# Fitting a minibinder to a glutaredoxin domain-containing protein

Target, a glutaredoxin domain-containing protein from Actinomycetes: MPDLTRTMSHRDDALRVVMWTKPGCAACARTEKLLTRHDVPVLEEDMTAEILQFAADMGFREAPVVLGVRPDGTSTWWAGLDFTRIAEFVGLARKERDHV

Starting binder, 89 residues: SFRERLERAVREAQDFVRKIARDLDINREYIEKALEEAKKFGENPTRRNFPRLYRAAKPIRVELGEKGHEDYRKRLVQHLADLYPFAIQ

This is the structural model for those sequences.
């Protein structure tokens, strides 16, 4: 049986990405396509007023706003189209698949 | 473990709120409310409870900005942002 703690608790040891997006956002569409094409788990959410204020407080002025959670429980936030971060999480997803 | 990391992150956020109170003359009622909401988040870290905490800290963030304490304000926001991952599933 796989480790059930990854499915039964608040897990920050599972690779995942949350994206907050807006309609008509090319950077959002590109980010989502690159991540999902390479099997990064992505949860997309609409940009609410509360999230917009939170992002502004963090100094972000672009869409998408992205939270990446790494398998070791660490996380990073970014905004806009960020190929370095996308490549990092694509690489992490590849490593997760290679652990058989 | 998840619980240990959560408890540490909550404690670090609370410690920073207490540092704000010690270093700056910020309204004590705002400080007390933020500490209480951080404790509640640590007990039940949900996507519903994170916005409660973040809103509770707003008067502190506003006062820090008005008084020109941008380093403290940005650090407070970062401590709160570090809690968000515990609320997602």
């Amino acid at each position: 049986m796989p480790d059930l703690t990854r499915t039964m608790s608040h897990r920050d040891d599972a690779l995942r990405v949350v994206m907050w997006t807006k309609p008509g956002c090319a950077a959002c569409a590109r980010t989502e396509k690159l991540l999902t094409r390479h099997d990064v788990p992505v949860l997309e959410e609409d940009m609410t007023a509360e999230i917009l204020q939170f992002a502004a407080d963090m100094g972000f002025r672009e869409a998408p706003v992205v939270l990446g959670v790494r398998p070791d429980g660490t996380s990073t936030w970014w905004a806009g189209l960020d190929f370095t971060r996308i490549a990092e999480f694509v690489g992490l997803a590849r490593k997760e698949r290679d652990h058989v | 473990s998840f619980r240990e990391r959560l408890e540490r992150a909550v404690r670090e956020a609370q410690d920073f709120v207490r540092k704000i109170a010690r270093d700056l003359d910020i309204n004590r009622e705002y400080i007390e409310k933020a500490l209480e909401e951080a404790k509640k988040f640590g007990e039940n870290p949900t996507r519903r409870n994170f916005p409660r905490l973040y809103r509770a800290a707003k008067p502190i963030r506003v006062e820090l900005g008005e008084k020109g304490h941008e380093d403290y304000r940005k650090r407070l926001v970062q401590h709160l942002a570090d809690l968000y991952p515990f609320a997602i599933q």

The site spans three kinds of target structure. A helical stretch contributes E50, I51, F54, D57 and M58. Strands supply R16, V18, W20, L43, E45, L67, V69, G73, S75 and W77, and a loop adds the acidic pair D12 and D13. The binder meets this surface with helices 3 and 4, the beginning of helix 1 and its C-terminal tail.

All structures here are computed, and every gain or loss in binding is a prediction that no measurement has checked. Each candidate makes one change to the running best and is compared with it.

## Helix 4 on the strands, helix 1 at the loop

The first candidate is Y84F. In helix 4 of the binder, Y84 rests against the target's W20, L67 and W77. The change scores above the starting design and becomes the running best. Phenylalanine keeps the same neighbors, so the contacts alone do not explain the gain. A plausible reading is that this nonpolar patch suits the ring but offers little to the tyrosine hydroxyl, which is costly to bury without a hydrogen-bond partner.

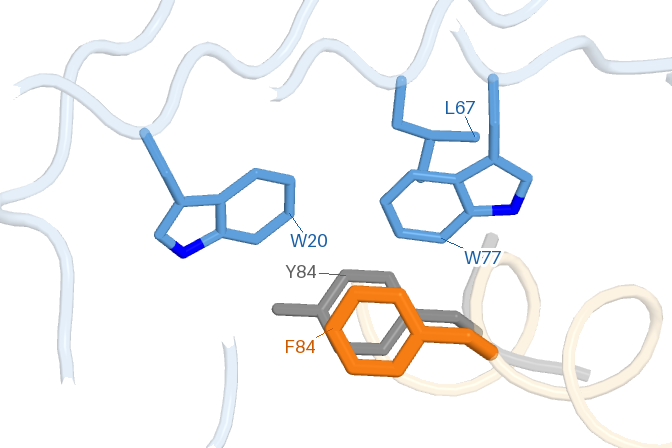
Y84F beside target W20, L67 and W77, with the old side chain in gray, the new one in orange and target residues in blue. Here and below, any dashes link polar atoms that lie close in one sampled model; a bond that most other predictions lack is treated as absent in the text.

Next comes F2R, at the start of binder helix 1. F2 lies against target R11 in the starting model and against D12 in the running best. The predicted effect is large and positive, and the change is carried forward. R2 forms a salt bridge with target D13, although it also comes near the positive charge of target R16. Binder R5 now touches target D12 and hydrogen-bonds to the backbones of D12 and G73. A cation probably suits this acidic loop much better than a phenyl ring, and the new R5 contacts may add to the benefit.

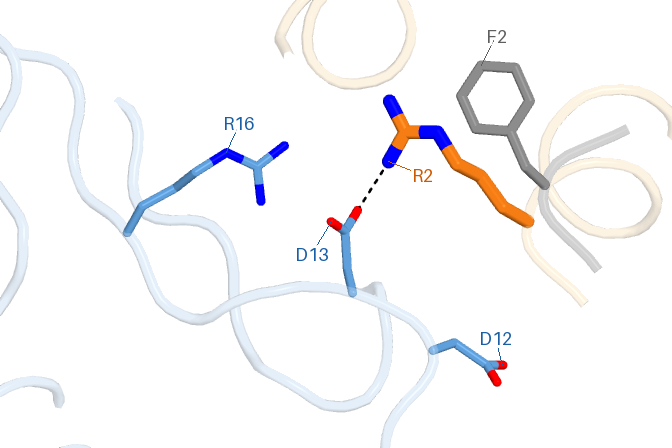
F2R with target D12, D13 and R16.

## Helix 4 and the tail

A81L enlarges a binder alanine that touches target F54 and W77 and makes a backbone hydrogen bond to W77. The candidate scores about level with the running best and is not kept. Leucine retains those interactions and reaches target M58, but binder V77 loses M58 and binder P85 loses target S75. The added bulk seems to trade one contact for others.

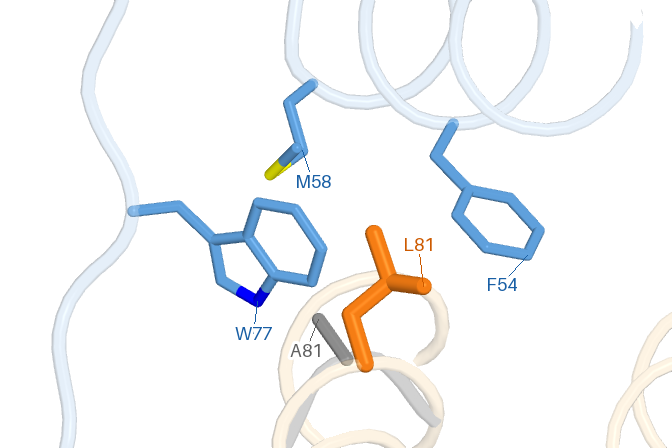
A81L with target F54, M58 and W77.

Q89Y changes the binder's C-terminal residue, which has a backbone hydrogen bond with target R16. It scores far below the running best. The tyrosine lies against target D12, R16 and V69, and the hydrogen bond is gone. Binder R2 picks up a contact with D12, while binder R5 loses its hold on target D12 and G73. The ring likely intrudes where helix 1 meets the loop, exchanging polar interactions for less useful surface contact.

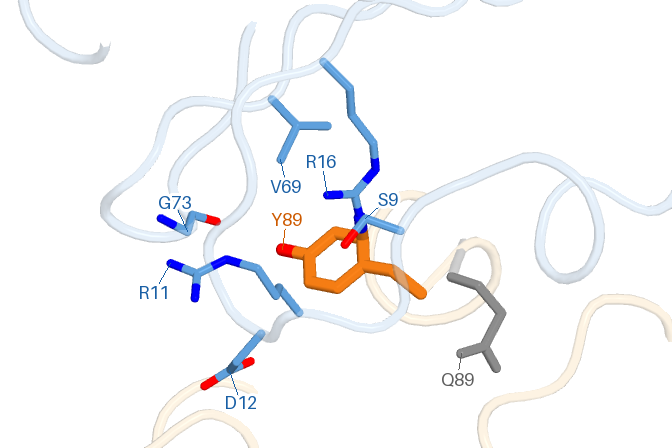
Q89Y, with the old binder superposed on the new pose, near target D12, R16, V69 and G73.

F84H returns to the helix 4 ring, which in the running best is surrounded by target W20, F54, L67 and W77. The predicted effect is negative, so F84 stays. Histidine still meets the aromatic residues but no longer reaches L67. Its ring is smaller and more polar, and as with tyrosine, the likely cost is placing polar atoms in a hydrophobic patch.

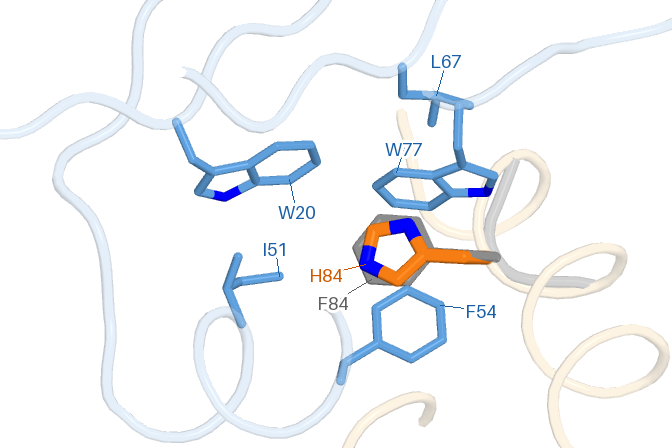
F84H among target W20, I51, F54, L67 and W77.

## Helix 1 and the acidic loop

R5Y replaces a binder arginine that lies against target D12 and G73, hydrogen-bonds to both backbones and forms a salt bridge with D12. This candidate falls far below the running best. Tyrosine only grazes target D72, and binder Q89 loses its backbone hydrogen bond to target R16. The stiff, bulky ring apparently cannot bring a hydrogen-bond donor to the loop, leaving this edge of the interface poorly attached.

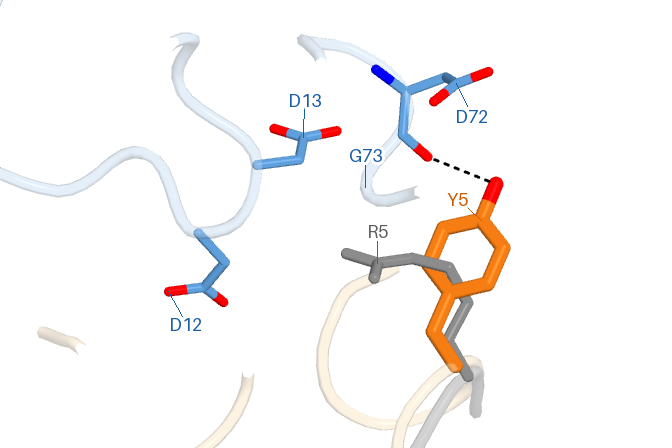
R5Y with target D12, D13, D72 and G73.

In R2I, the residue replaced is the binder arginine that pairs with target D13 and sits near target R16. The predicted effect is strongly negative. Isoleucine merely touches target D12, and binder R5 loses its salt bridge and close contact with D12, along with its hydrogen bond to G73. Both nonpolar residues seen at position 2, phenylalanine and isoleucine, fare much worse than arginine. Pairing with D13 therefore seems to outweigh any repulsion from R16.

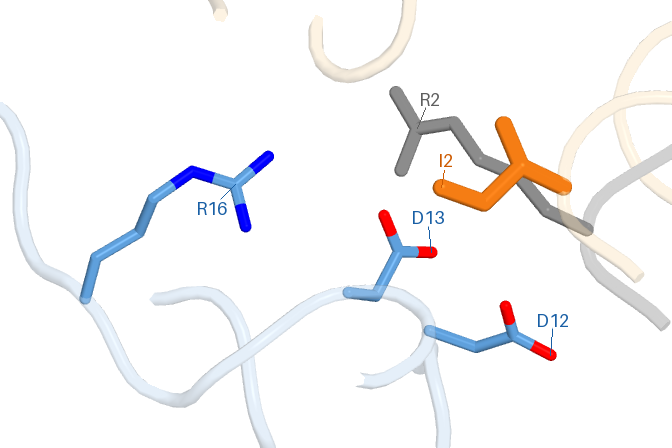
R2I with target D12, D13 and R16.

## Around the target helix

P51W alters binder helix 3, where the proline touches target E50. The candidate scores above the running best and takes its place, joining Y84F and F2R. Tryptophan keeps the contact with E50 and extends over target I51 and F54. The broad indole probably helps by covering hydrophobic surface that the compact proline cannot reach.

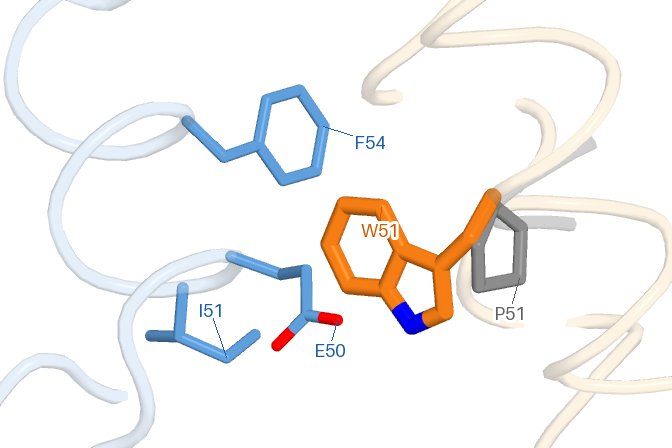
P51W with target E50, I51 and F54.

A81L is now tried with binder W51 in place. Here the alanine touches target F54 and keeps its backbone hydrogen bond to target W77. This time the change scores far below the running best. Leucine again contacts F54, M58 and W77, but the hydrogen bond disappears. Binder V77 comes away from target D57 and M58, and binder P85 from target S75, while binder Y54 gains a contact with D57.

The two backgrounds differ only by P51W, and binder W51 and L81 both lean on target F54. One possibility is that the tryptophan leaves the interface less freedom to shift around a leucine. A change that is neutral in one design can be costly in a close relative.

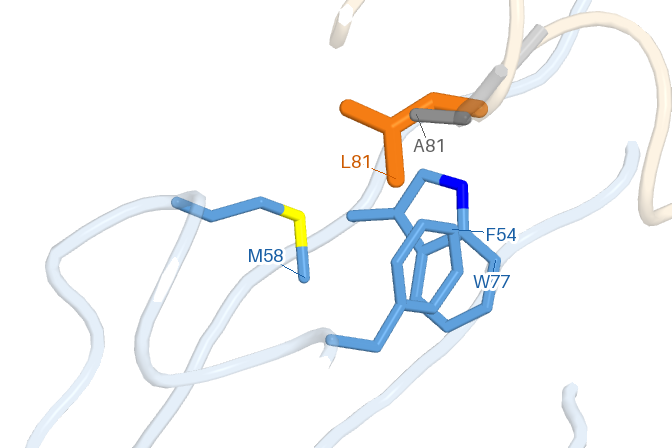
A81L in the W51 background, with target F54, M58 and W77.

V77H sits one turn earlier in binder helix 4, where valine meets target D57 and M58. Its predicted effect is negative. Histidine keeps these neighbors and adds target F54, but binder F84 loses its own contact with F54. The larger, polar ring may disturb the fit around F54, and it finds no hydrogen bond or salt bridge with D57 to compensate.

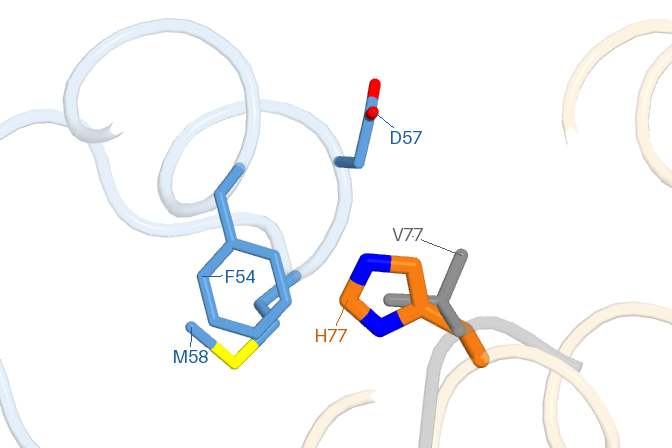
V77H with target F54, D57 and M58.

## The strand surface and its aromatic neighbors

P85V replaces a proline late in binder helix 4 that touches target L67 and S75. The score is essentially unchanged, and the proline stays. Valine keeps S75 and exchanges L67 for target V69, while contact with target F54 passes from binder A81 to binder L80. This looks like a small adjustment between comparable fits.

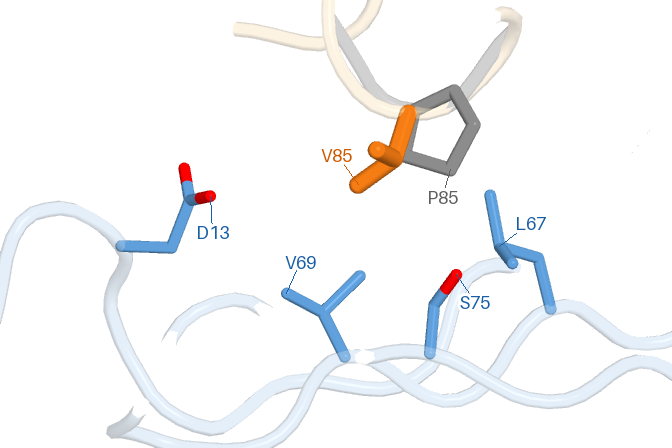
P85V with target D13, L67, V69 and S75.

F50K changes the phenylalanine in binder helix 3 that rests on target F54. The result is a large negative predicted effect. Lysine finds no lasting partner on the target, and the losses spread: binder R2 gives up its salt bridge to target D13, binder F84 leaves target L67, and binder Q89 loses its hydrogen bond to target R16. New contacts from binder R2 to target D12 and from binder I88 to L67 do not make up for this. The F50 ring probably both covers F54 and helps set the binder's position on the site.

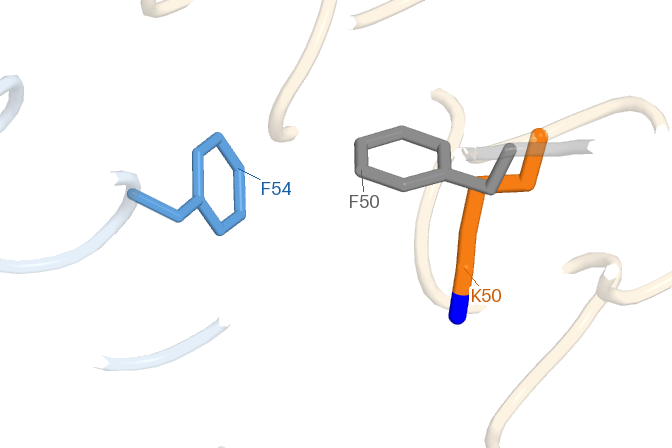
F50K with target F54.

F84S puts a small polar side chain in place of the binder ring that contacts target W20, F54, L67 and W77. It scores far below the running best. Serine touches only W77, to which it hydrogen-bonds. Binder F50 loses target F54, binder P85 loses L67, and the backbone hydrogen bond from binder A81 to W77 goes, although binder R55 gains a salt bridge with target E50. The new polar interactions seem a poor substitute for filling the hydrophobic patch.

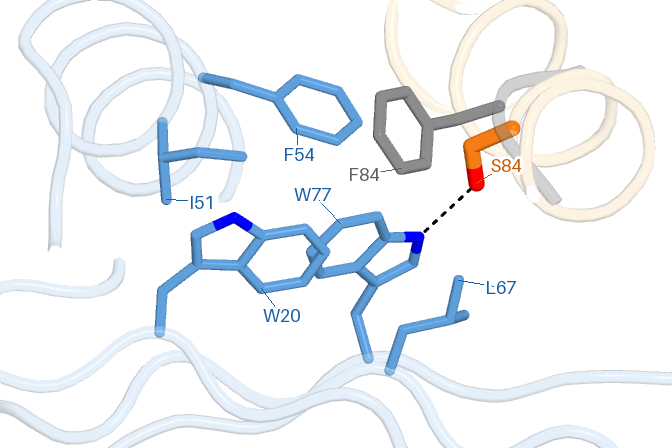
F84S among target W20, I51, F54, L67 and W77.

## The rim near target D13 and G73

R2K swaps one cation for another at the binder position that bridges to target D13, close to target R16. The predicted effect is neutral, and arginine is retained. Lysine makes the same salt bridge and sits similarly near R16. Set against phenylalanine and isoleucine, this suggests that position 2 needs a positive charge on a long side chain, with little preference for the group that carries it.

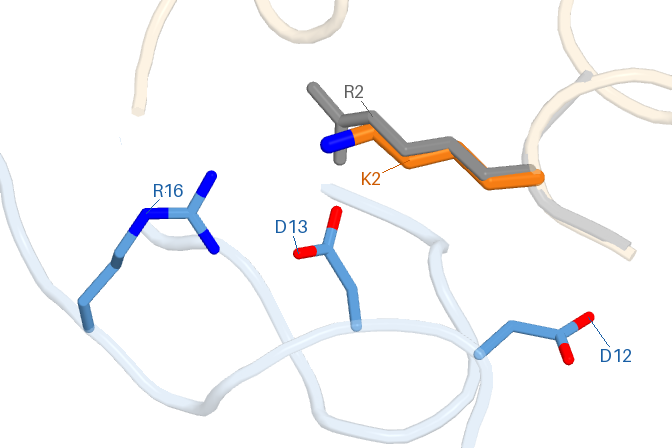
R2K with target D12, D13 and R16.

P85K introduces a charge where the binder's proline meets target L67 and S75. It scores about the same as the running best, which stays as it is. Lysine lies along target G73 and S75. Binder A81 and F84 lose contact with target F54, while binder L80 gains it and binder I88 reaches target R16. Since proline, valine and lysine perform alike, position 85 probably lies at a forgiving edge where a charged tip can remain in water.

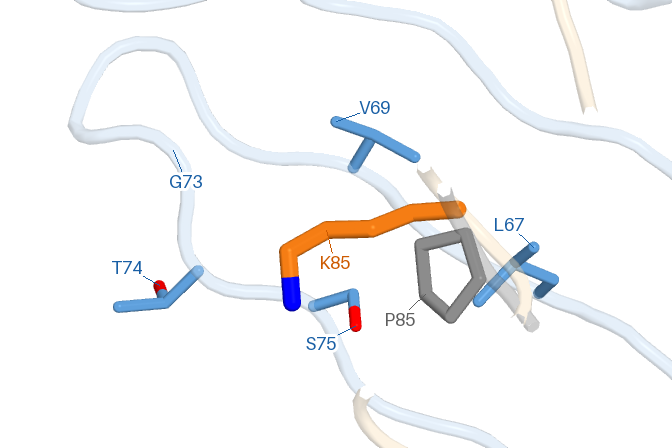
P85K with target L67, V69, G73, T74 and S75.

R5N shortens a binder arginine that, in the running best, hydrogen-bonds to the backbones of target D12 and G73, touches G73 and forms a salt bridge with D13. There is no clear change in score, and it is not adopted. Asparagine hydrogen-bonds to D12, and binder L80 again replaces A81 against target F54. Charge thus appears dispensable at position 5. What arginine and asparagine share, and tyrosine fails to provide in its model, is a hydrogen bond to the loop.

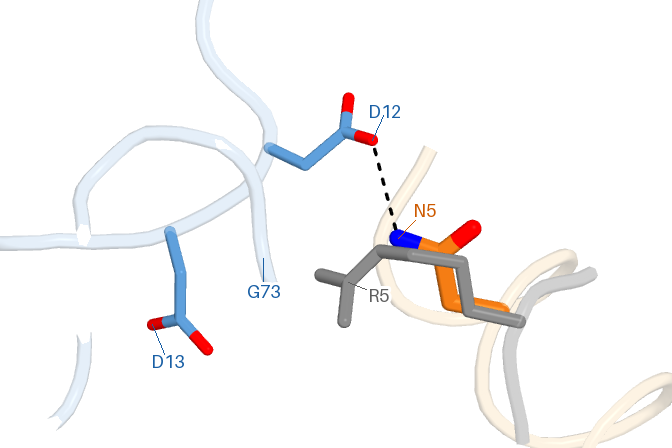
R5N with target D12, D13 and G73.

## What this target wants from a binder

The best design overall carries Y84F+F2R+P51W. It scores far above the starting binder, and its interface is predicted with confidence.

Its sequence: SRRERLERAVREAQDFVRKIARDLDINREYIEKALEEAKKFGENPTRRNFWRLYRAAKPIRVELGEKGHEDYRKRLVQHLADLFPFAIQ

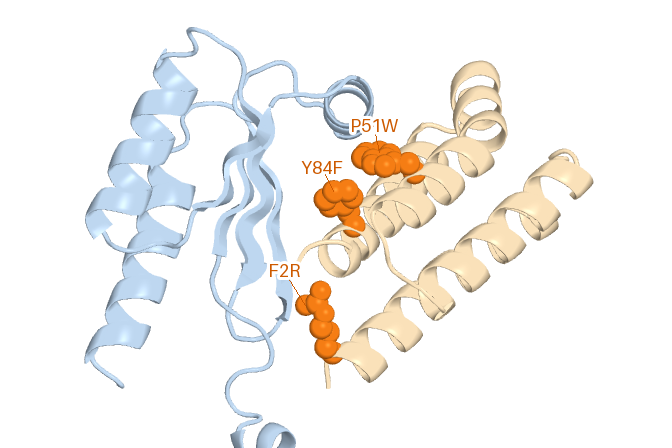
The whole final complex, with the target in pale blue, the binder in pale orange and the side chains that differ from the start as orange spheres.

The predictions favor aromatic cover for the target's hydrophobic surface. Binder F84 fits among target W20, F54, L67 and W77, where tyrosine, histidine and especially serine do worse. Binder F50, W51 and Y54 gather around target F54, with W51 also covering target E50 and I51. Beside these rings, the compact binder residues A81 and V77 are preferred to the larger replacements tried.

At the acidic loop, the predictions favor arginine or lysine at binder position 2 to pair with target D13, and a hydrogen-bond donor that fits at position 5, either arginine or asparagine. Position 85 accepts varied side chains. The final model also has salt bridges from binder R47 to target E45 and from binder R61 to target D57, plus hydrogen bonds from binder Y54 and R73 to D57, though no candidate changes these residues.

The predictions argue against polar or charged groups at binder positions 50 and 84, nonpolar side chains at 2, leucine at 81 alongside W51, and tyrosine at 5 or 89. Several of these reach more of the target or form a new hydrogen bond yet still score lower, so a new contact is best judged together with whatever it displaces.